Substitutions in a nanobody modelled against a DUF1905 domain-containing protein

Target, a DUF1905 domain-containing protein from Actinomycetes: MYSFTARVWEHEGAGAWHFLSVPEAVADEIEEKYGHRTTGFGAVKVRVRIGGSRWSTSLFPDKGRGTYVLPVKKAVRTAEGLADGSTAAVELEVAM

Starting nanobody (VHH): EVQLVESGGGLVQAGGSLRLSCVASGITGGLEFMAWYRQPPGNERDWVATIIGSATFYADSVKGRFTVSRDNAKNTLYLQMNSLEPEDTATYYCWDDDRRIWGQGTLVTVSS

Co-folded model of the target and the binder:
């Protein structure tokens, strides 16, 4: 179980998806514990909670930012009042 | 009901290319959050590539060689696979994250 805060950001383009970046320290811990997986490693399956919203998704590697990114779907953003620039408190558990 | 059907697999020599297709039927609302996975013989299903809106993400082992794309007019997800290696041998599966469904898989065999 990991807990952190992160800023939500909008990916460019009309009707754009939103993401948040996992802090580098948390990403390093996740990679250290789970990064020994074999061929195809890159995405990490997770269960996520922000406020009252809970769902399953994956962390995706973002080499440009040196960390993982987490997609924040519209239903969650609407329910939790998140927009580009919002800060979210994230609880995250790696799922196998 | 929604179904995903992959095609385009086959036998190819190392260094070759293949393009996989995943056709979705019975859908509404497009293919916004889609992924490709692969299962090498005797191994677990591994992530390959994901497309979310206009954003794309790739496993390190395929980056620079594989390209994921989507044609919403045809309800089709694609995976262009170039510079194939024997380690790319696997059954490739399409995944729709919004609808939480898998396709049936298409076998890719890369010979040395």
């Amino acid at each position: 179980m990991y807990s952190f805060t992160a800023r939500v950001w909008e990916h460019e383009g009309a009707g754009a998806w939103h993401f948040l970046s996992v802090p580098e320290a948390v990403a390093d811990e996740i990679e250290e514990k789970y990064g020994h997986r074999t061929t195809g490693f890159g995405a990490v399956k997770v269960r996520v909670r922000i406020g009252g919203s809970r769902w399953s998704t994956s962390l995706f590697p973002d080499k440009g930012r040196g960390t993982y990114v987490l997609p924040v779907k519209k239903a969650v953003r609407t329910a939790e009042g998140l927009a580009d620039g919002s800060t979210a408190a994230v609880e995250l558990e790696v799922a196998m | 009901e929604v179904q995903l059907v992959e095609s385009g697999g086959g036998l190819v020599q190392a260094g070759g290319s293949l393009r996989l297709s995943c056709v979705a039927s019975g859908i509404t609302g497009g293919l916004e959050f889609m992924a490709w996975y692969r299962q090498p013989p005797g191994n677990e299903r591994d992530w390959v590539a994901t497309i979310i809106g206009s954003a794309t993400f790739y496993a390190d082992s395929v980056k620079g060689r594989f390209t994921v794309s989507r044609d919403n007019a045809k309800n089709t997800l694609y995976l262009q696979m170039n510079s194939l290696e024997p380690e790319d041998t696997a059954t490739y599966y399409c995944w729709d994250d919004d609808r939480r469904i898998w396709g049936q898989g298409t076998l890719v065999t890369v010979s040395s």

The site centred on a strand surface formed by target Phe19, Phe60, Val69 and Pro71, with Trp17 on an adjoining loop. Nanobody Phe33 in CDR1, Thr50, Ile52 and Phe57 in CDR2, and framework Trp47 covered this hydrophobic patch. At its margins, nanobody Ser54 hydrogen-bonded to target His11 and the Glu12 backbone, and nanobody Asp60 formed a salt bridge with target Lys63.

All structures and binding outcomes here were computed, and none was measured. Residues were numbered sequentially along each chain, not by an antibody scheme. Each variant was made from, and compared with, the best design so far, called the reference. Substitutions always refer to the nanobody.

(1) Ile52Phe+Gly53Asp sent computed binding sharply down, and the starting design remained the reference. Ile52 had sat among target Trp17, Phe19, Phe60 and Pro71, while its CDR2 neighbour Gly53 only grazed Trp17. The variant could not be placed reliably on the target. A rigid ring may have overfilled the space, or aspartate may have been unwelcome beside Trp17, but the two effects could not be separated.

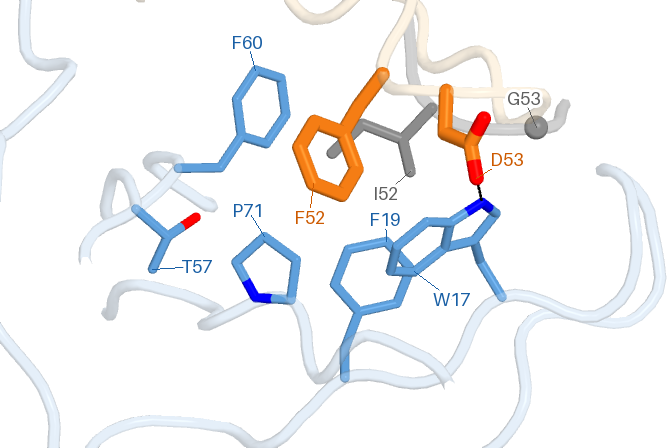
Ile52Phe+Gly53Asp near target Trp17, Phe19, Phe60 and Pro71, with old side chains in gray, new ones in orange and target residues in blue. Only one of the repeated predictions is pictured each time, with dashes for its possible hydrogen bonds; some don't hold up in repeat predictions, and the text doesn't count them.

(2) With Phe33Thr+Phe57Leu, computed binding held about level, and the reference was kept. Both smaller side chains still reached target Phe60, but position 33 lost Trp17 and Pro71, and position 57 lost Phe19 and Val69. Nanobody Ser54 also lost its hydrogen bonds. New contacts may have compensated, notably those from nanobody Tyr37 and Trp95 to target Lys45.

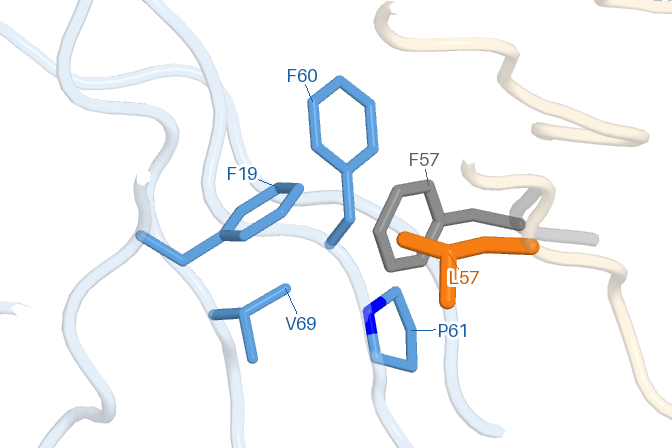
Phe57Leu beside target Phe19, Phe60, Pro61 and Val69.

(3) Computed binding fell steeply with Phe33Tyr+Gly53Glu, which was discarded. Phe33 had lain against target Trp17, Phe60 and Pro71, and no dependable complex was obtained for the variant. The added hydroxyl may have suited this nonpolar setting poorly. This was also the second large drop involving an acid in place of Gly53, which suggested, without proving, that the position needed to stay small or uncharged.

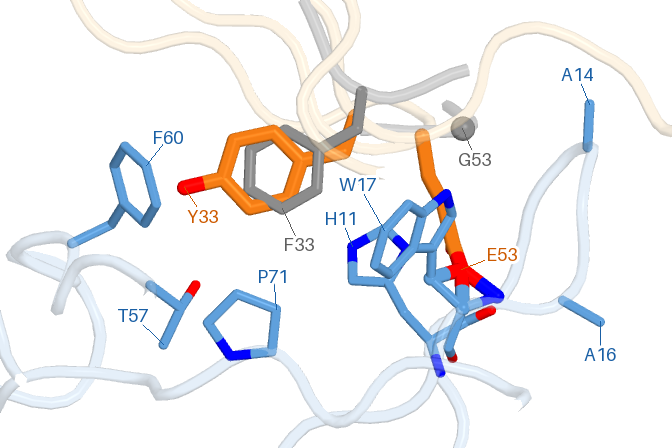
Ser-adjacent Gly53Glu and Phe33Tyr with target His11, Trp17, Phe60 and Pro71.

(4) Ser54Tyr+Phe57Tyr drove computed binding far down and was not retained. Tyr54 rested against target Gly13 and Ala14 and gave up the serine's hydrogen bonds to His11 and Glu12. Tyr57 kept the contacts with target Phe19, Phe60 and Val69. Because the same hydrogen bonds had been lost in variant 2 with no net penalty, bulk at 54 or a hydroxyl against the hydrophobic patch seemed a likelier cause.

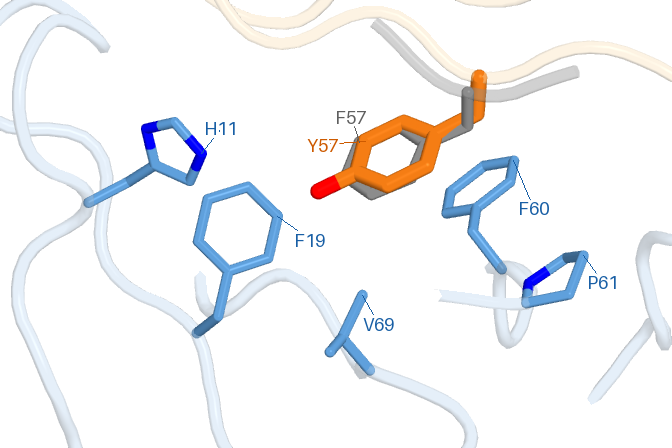
Phe57Tyr near target Phe19, Phe60 and Val69.

(5) Ser54Gly+Ala55Met left computed binding essentially unchanged, so the reference stood. Gly54 made no hydrogen bonds and only brushed target His11 and Ala14. Met55 kept the alanine's contacts with target His11 and Phe19 and extended to Trp9. Either this gain balanced the loss, or neither mattered much at this edge of the site.

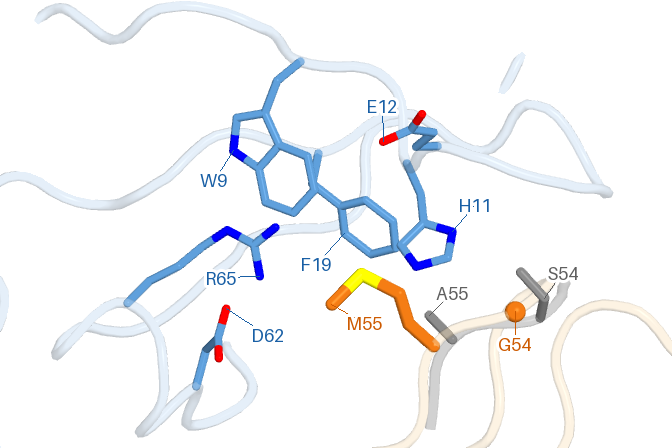
Ala55Met+Ser54Gly beside target Trp9, His11, Glu12 and Phe19.

(6) Thr50Lys alone brought computed binding down by a large margin and was set aside. Thr50, in CDR2, had pressed against target Phe60, and with lysine there the nanobody found no convincing position on the target. A long, charged side chain probably could not be accommodated in the hydrophobic middle of the interface, where its amine would be cut off from water.

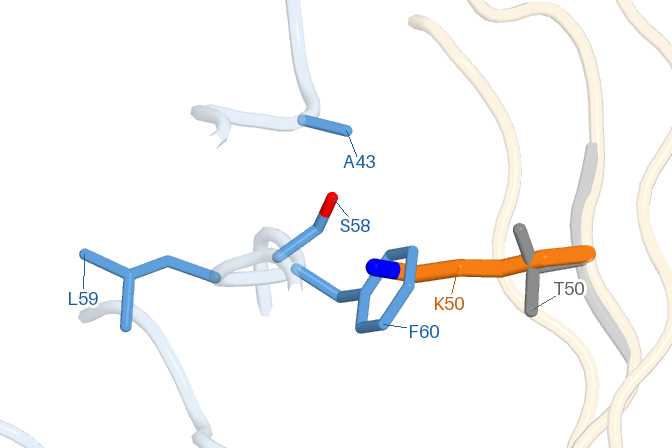
Thr50Lys, laid onto the earlier design's pose, near target Ala43, Ser58, Leu59 and Phe60.

(7) For Thr50Leu+Ser54Phe, computed binding again went far down, and the reference did not change. The binding mode was too uncertain to show what replaced the contact of Thr50 with target Phe60 or the hydrogen bonds of Ser54. Leucine is uncharged but larger than threonine, so crowding at 50 was plausible. The aromatic ring at 54 could equally have been responsible.

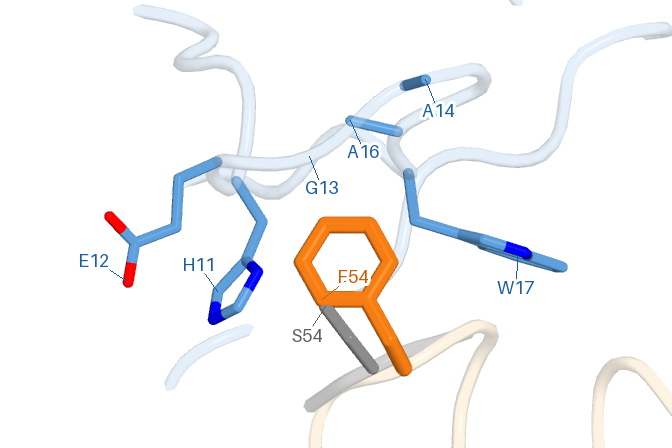
Ser54Phe, laid onto the earlier design's pose, beside the target loop carrying His11, Glu12, Gly13 and Ala14.

(8) Ser54Arg+Ala59Tyr raised computed binding, and this variant became the reference. Ala59, in CDR2, had scarcely reached target Gly40 and Phe41. Tyr59 lay against Phe41 and Gly42 and hydrogen-bonded to target Thr39, including its backbone. Arg54 lost the serine's hydrogen bonds and only skimmed target His11. The contacts therefore pointed to the tyrosine, whose ring could span the gap to this loop, although neither substitution was tested alone.

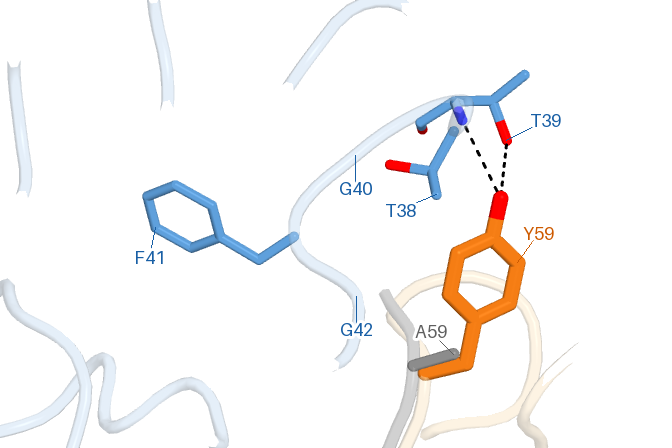
Ala59Tyr at the target loop from Thr38 to Gly42.

(9) Computed binding went down with Arg54Tyr+Tyr59Asn, so Arg54 and Tyr59 were kept. The shorter Asn59 lost the hydrogen bonds to target Thr39 and made only glancing contact with Phe41 and Gly42. Tyr54 leaned on target Gly13. The result was consistent with a need for a large ring at 59, although an aromatic residue at 54 had also featured in earlier declines.

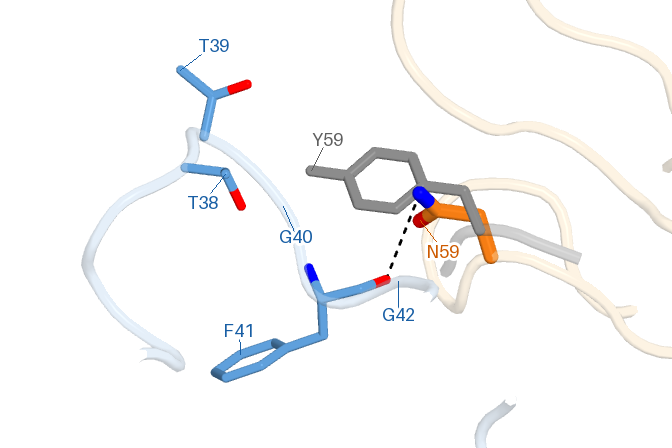
Tyr59Asn beside target Thr39, Gly40, Phe41 and Gly42.

(10) Phe33Ile+Trp95Glu moved computed binding up, and both substitutions were carried into a new reference. Ile33 preserved the contacts with target Trp17, Phe60 and Pro71. Trp95, in CDR3, had had no consistent partner, whereas Glu95 formed a salt bridge with target Lys45. Nanobody Asp97 and Tyr37 also engaged that lysine, through a salt bridge and a hydrogen bond respectively, and nanobody Asp60 drew closer against target Lys63. Charge complementarity around Lys45 was the likeliest explanation, though a contribution from Ile33 could not be excluded.

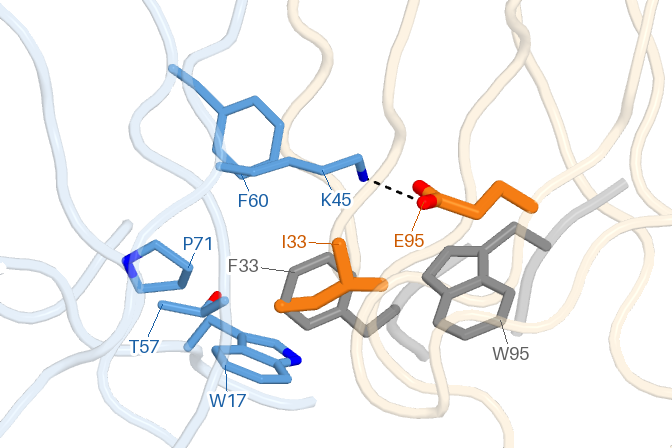
Phe33Ile+Trp95Glu with target Trp17, Lys45, Phe60 and Pro71.

(11) A large fall in computed binding followed Ile52Arg+Ala55Val, and the pair was dropped. Arg52 still touched target Trp17 and Pro71 and hydrogen-bonded to the backbone of His18 and Val72. However, it no longer met target Phe19 or Phe60, and it brought its positive charge near target Arg77. Val55 added a contact with target Trp17, while nanobody Ile33 lost its own. The new hydrogen bonds apparently could not make up for poorer hydrophobic packing and likely repulsion.

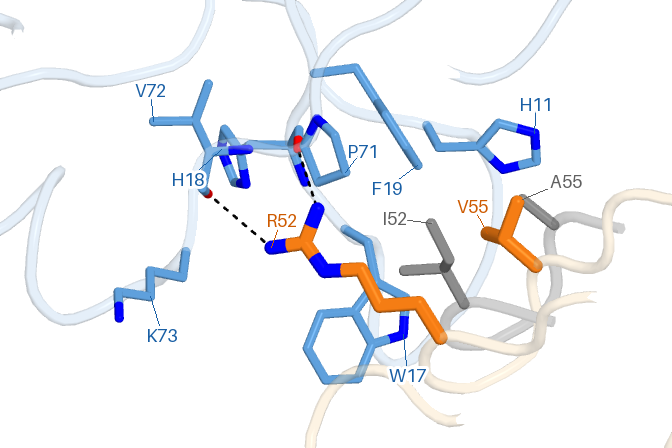
Ile52Arg+Ala55Val among target His11, Trp17, His18, Phe19, Pro71 and Val72.

(12) Thr50Val+Glu95Leu took computed binding far below that of the reference, which was retained. Val50, similar in shape to threonine, still met target Phe60. Leu95 had no lasting contact with the target, and Lys45 lost both the salt bridge and the hydrogen bond from nanobody Tyr37. Nanobody Phe57 also parted from target Phe60, and Tyr59 from the Thr39 backbone, although Arg100 gained a hydrogen bond to target Ser58. Removal of the acid was the more evident cause, but the threonine hydroxyl may also have mattered.

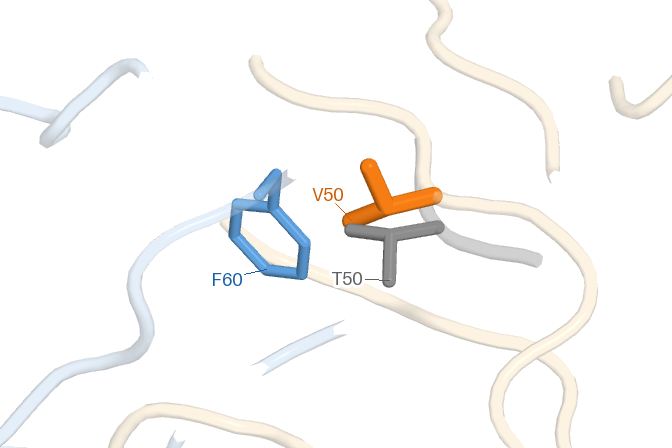
Thr50Val against target Phe60.

(13) With Asp98Leu, computed binding went up, and the variant took over as the reference. Asp98, in CDR3, had been only marginally in contact with target Ser56. Leu98 settled against target Lys73, presumably using the nonpolar stem of the lysine. Elsewhere, nanobody Arg54 gained a salt bridge with target Glu12 and Arg100 came to rest on target Ser56, while Asp97 lost its salt bridge with target Lys45 and Asp60 fitted less closely against target Lys63. The gain belonged to this single substitution, though it may have acted partly through these rearrangements.

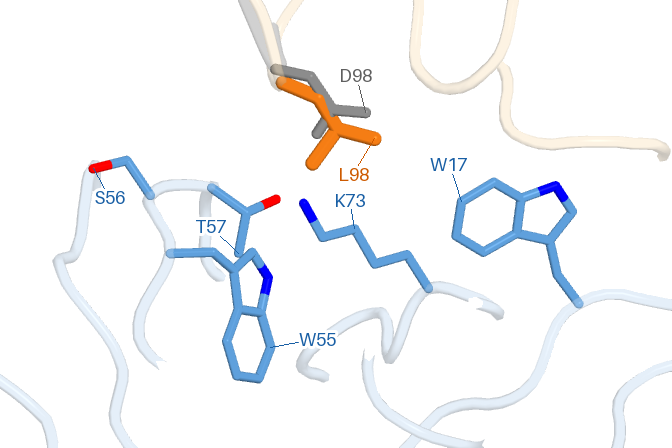
Asp98Leu near target Trp55, Ser56, Thr57 and Lys73.

(14) Tyr59Phe+Arg100Ser made no appreciable difference to computed binding and was not adopted. Phe59 lay against target Phe41 and Gly42 without the tyrosine's hydrogen bonds to Thr39 and Gly40, suggesting that the ring mattered more than the hydroxyl. In CDR3, Ser100 gave up the arginine's contacts with target Lys45, Val46, Ser56 and Thr57, but also removed a positive charge from beside Lys45. Nanobody Asp97 regained its salt bridge with that lysine, and Arg54 hydrogen-bonded to the backbone of target Glu12, so gains and losses may have cancelled.

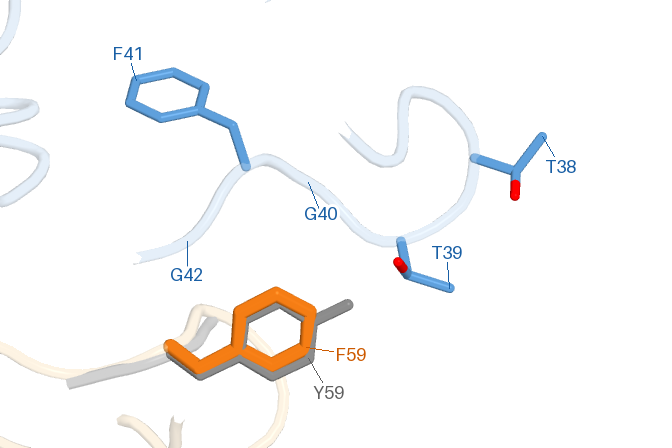
Tyr59Phe next to target Thr39, Gly40, Phe41 and Gly42.

(15) Computed binding stayed much the same with Ile33Val+Arg54Leu, leaving the reference in place. Val33 maintained the contacts with target Trp17, Phe60 and Pro71. Leu54 exchanged the salt bridge with target Glu12 for a contact with Gly13. That salt bridge thus appeared dispensable, as is common for ion pairs at the rim of an interface.

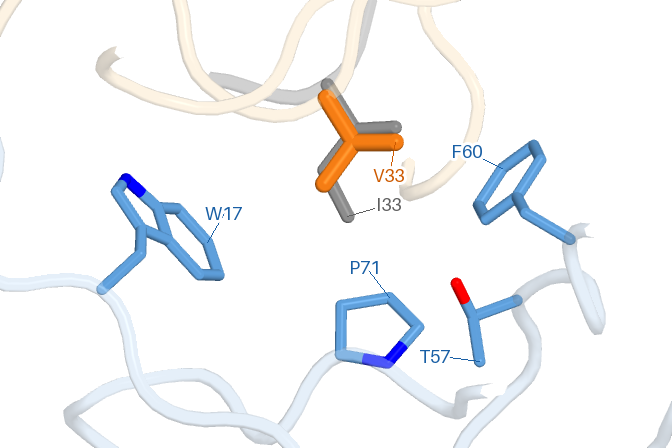
Ile33Val beside target Trp17, Phe60 and Pro71.

(16) Phe57Met+Asp97Leu caused a steep drop in computed binding and was rejected. Phe57 had covered target Phe19, Phe60 and Val69, and Asp97 had hydrogen-bonded to target Thr57 and Ser58. No trustworthy arrangement emerged for the variant. Leucine cannot make those side-chain hydrogen bonds, and a nonaromatic residue at 57 had been tolerated in variant 2, so the loss of Asp97 was the stronger suspect, though not isolated.

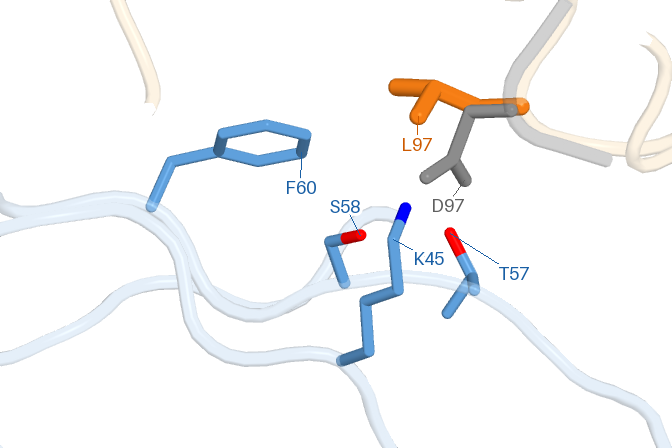
Asp97Leu, laid onto the earlier design's pose, near target Lys45, Thr57, Ser58 and Phe60.

The best design overall was variant 13, which carried Phe33Ile+Ser54Arg+Ala59Tyr+Trp95Glu+Asp98Leu. Its computed binding was far above that of the starting nanobody, and its interface was predicted with confidence.

Final nanobody: EVQLVESGGGLVQAGGSLRLSCVASGITGGLEIMAWYRQPPGNERDWVATIIGRATFYYDSVKGRFTVSRDNAKNTLYLQMNSLEPEDTATYYCEDDLRRIWGQGTLVTVSS

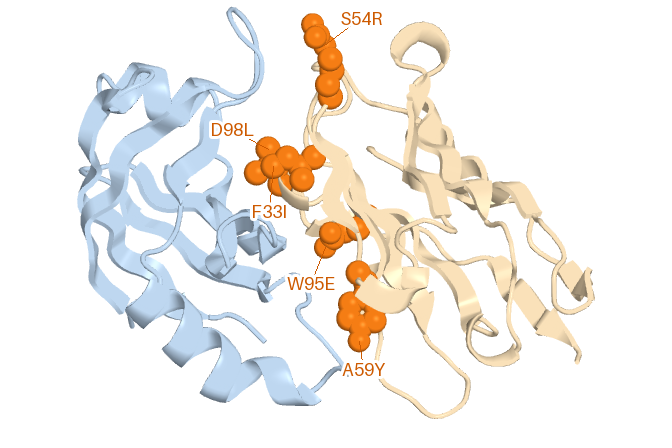
The whole final complex, with the target in pale blue, the nanobody in pale orange and side chains that differ from the start as orange spheres.

The predictions favoured a close-fitting, uncharged cover for target Trp17, Phe19, Phe60, Val69 and Pro71, supplied by nanobody Ile33 (or valine), Trp47, Thr50, Ile52 and Phe57. Around this core, they favoured an aromatic ring at 59 against the target loop from Thr39 to Gly42, an acid at 95 facing target Lys45, and leucine at 98 against target Lys73. They also supported keeping Asp97 as a hydrogen-bond partner for target Thr57 and Ser58. Positions 54 and 55 appeared more permissive, with serine, glycine, arginine and leucine all tolerated at 54.

The clearest feature to avoid was lysine at 50. Computed binding also went down in variants with leucine at 50, phenylalanine or arginine at 52, an acid at 53, an aromatic ring at 54, tyrosine at 33 or 57, or leucine at 95 or 97. Each of these was tested only alongside another substitution, so the evidence against them individually remained tentative.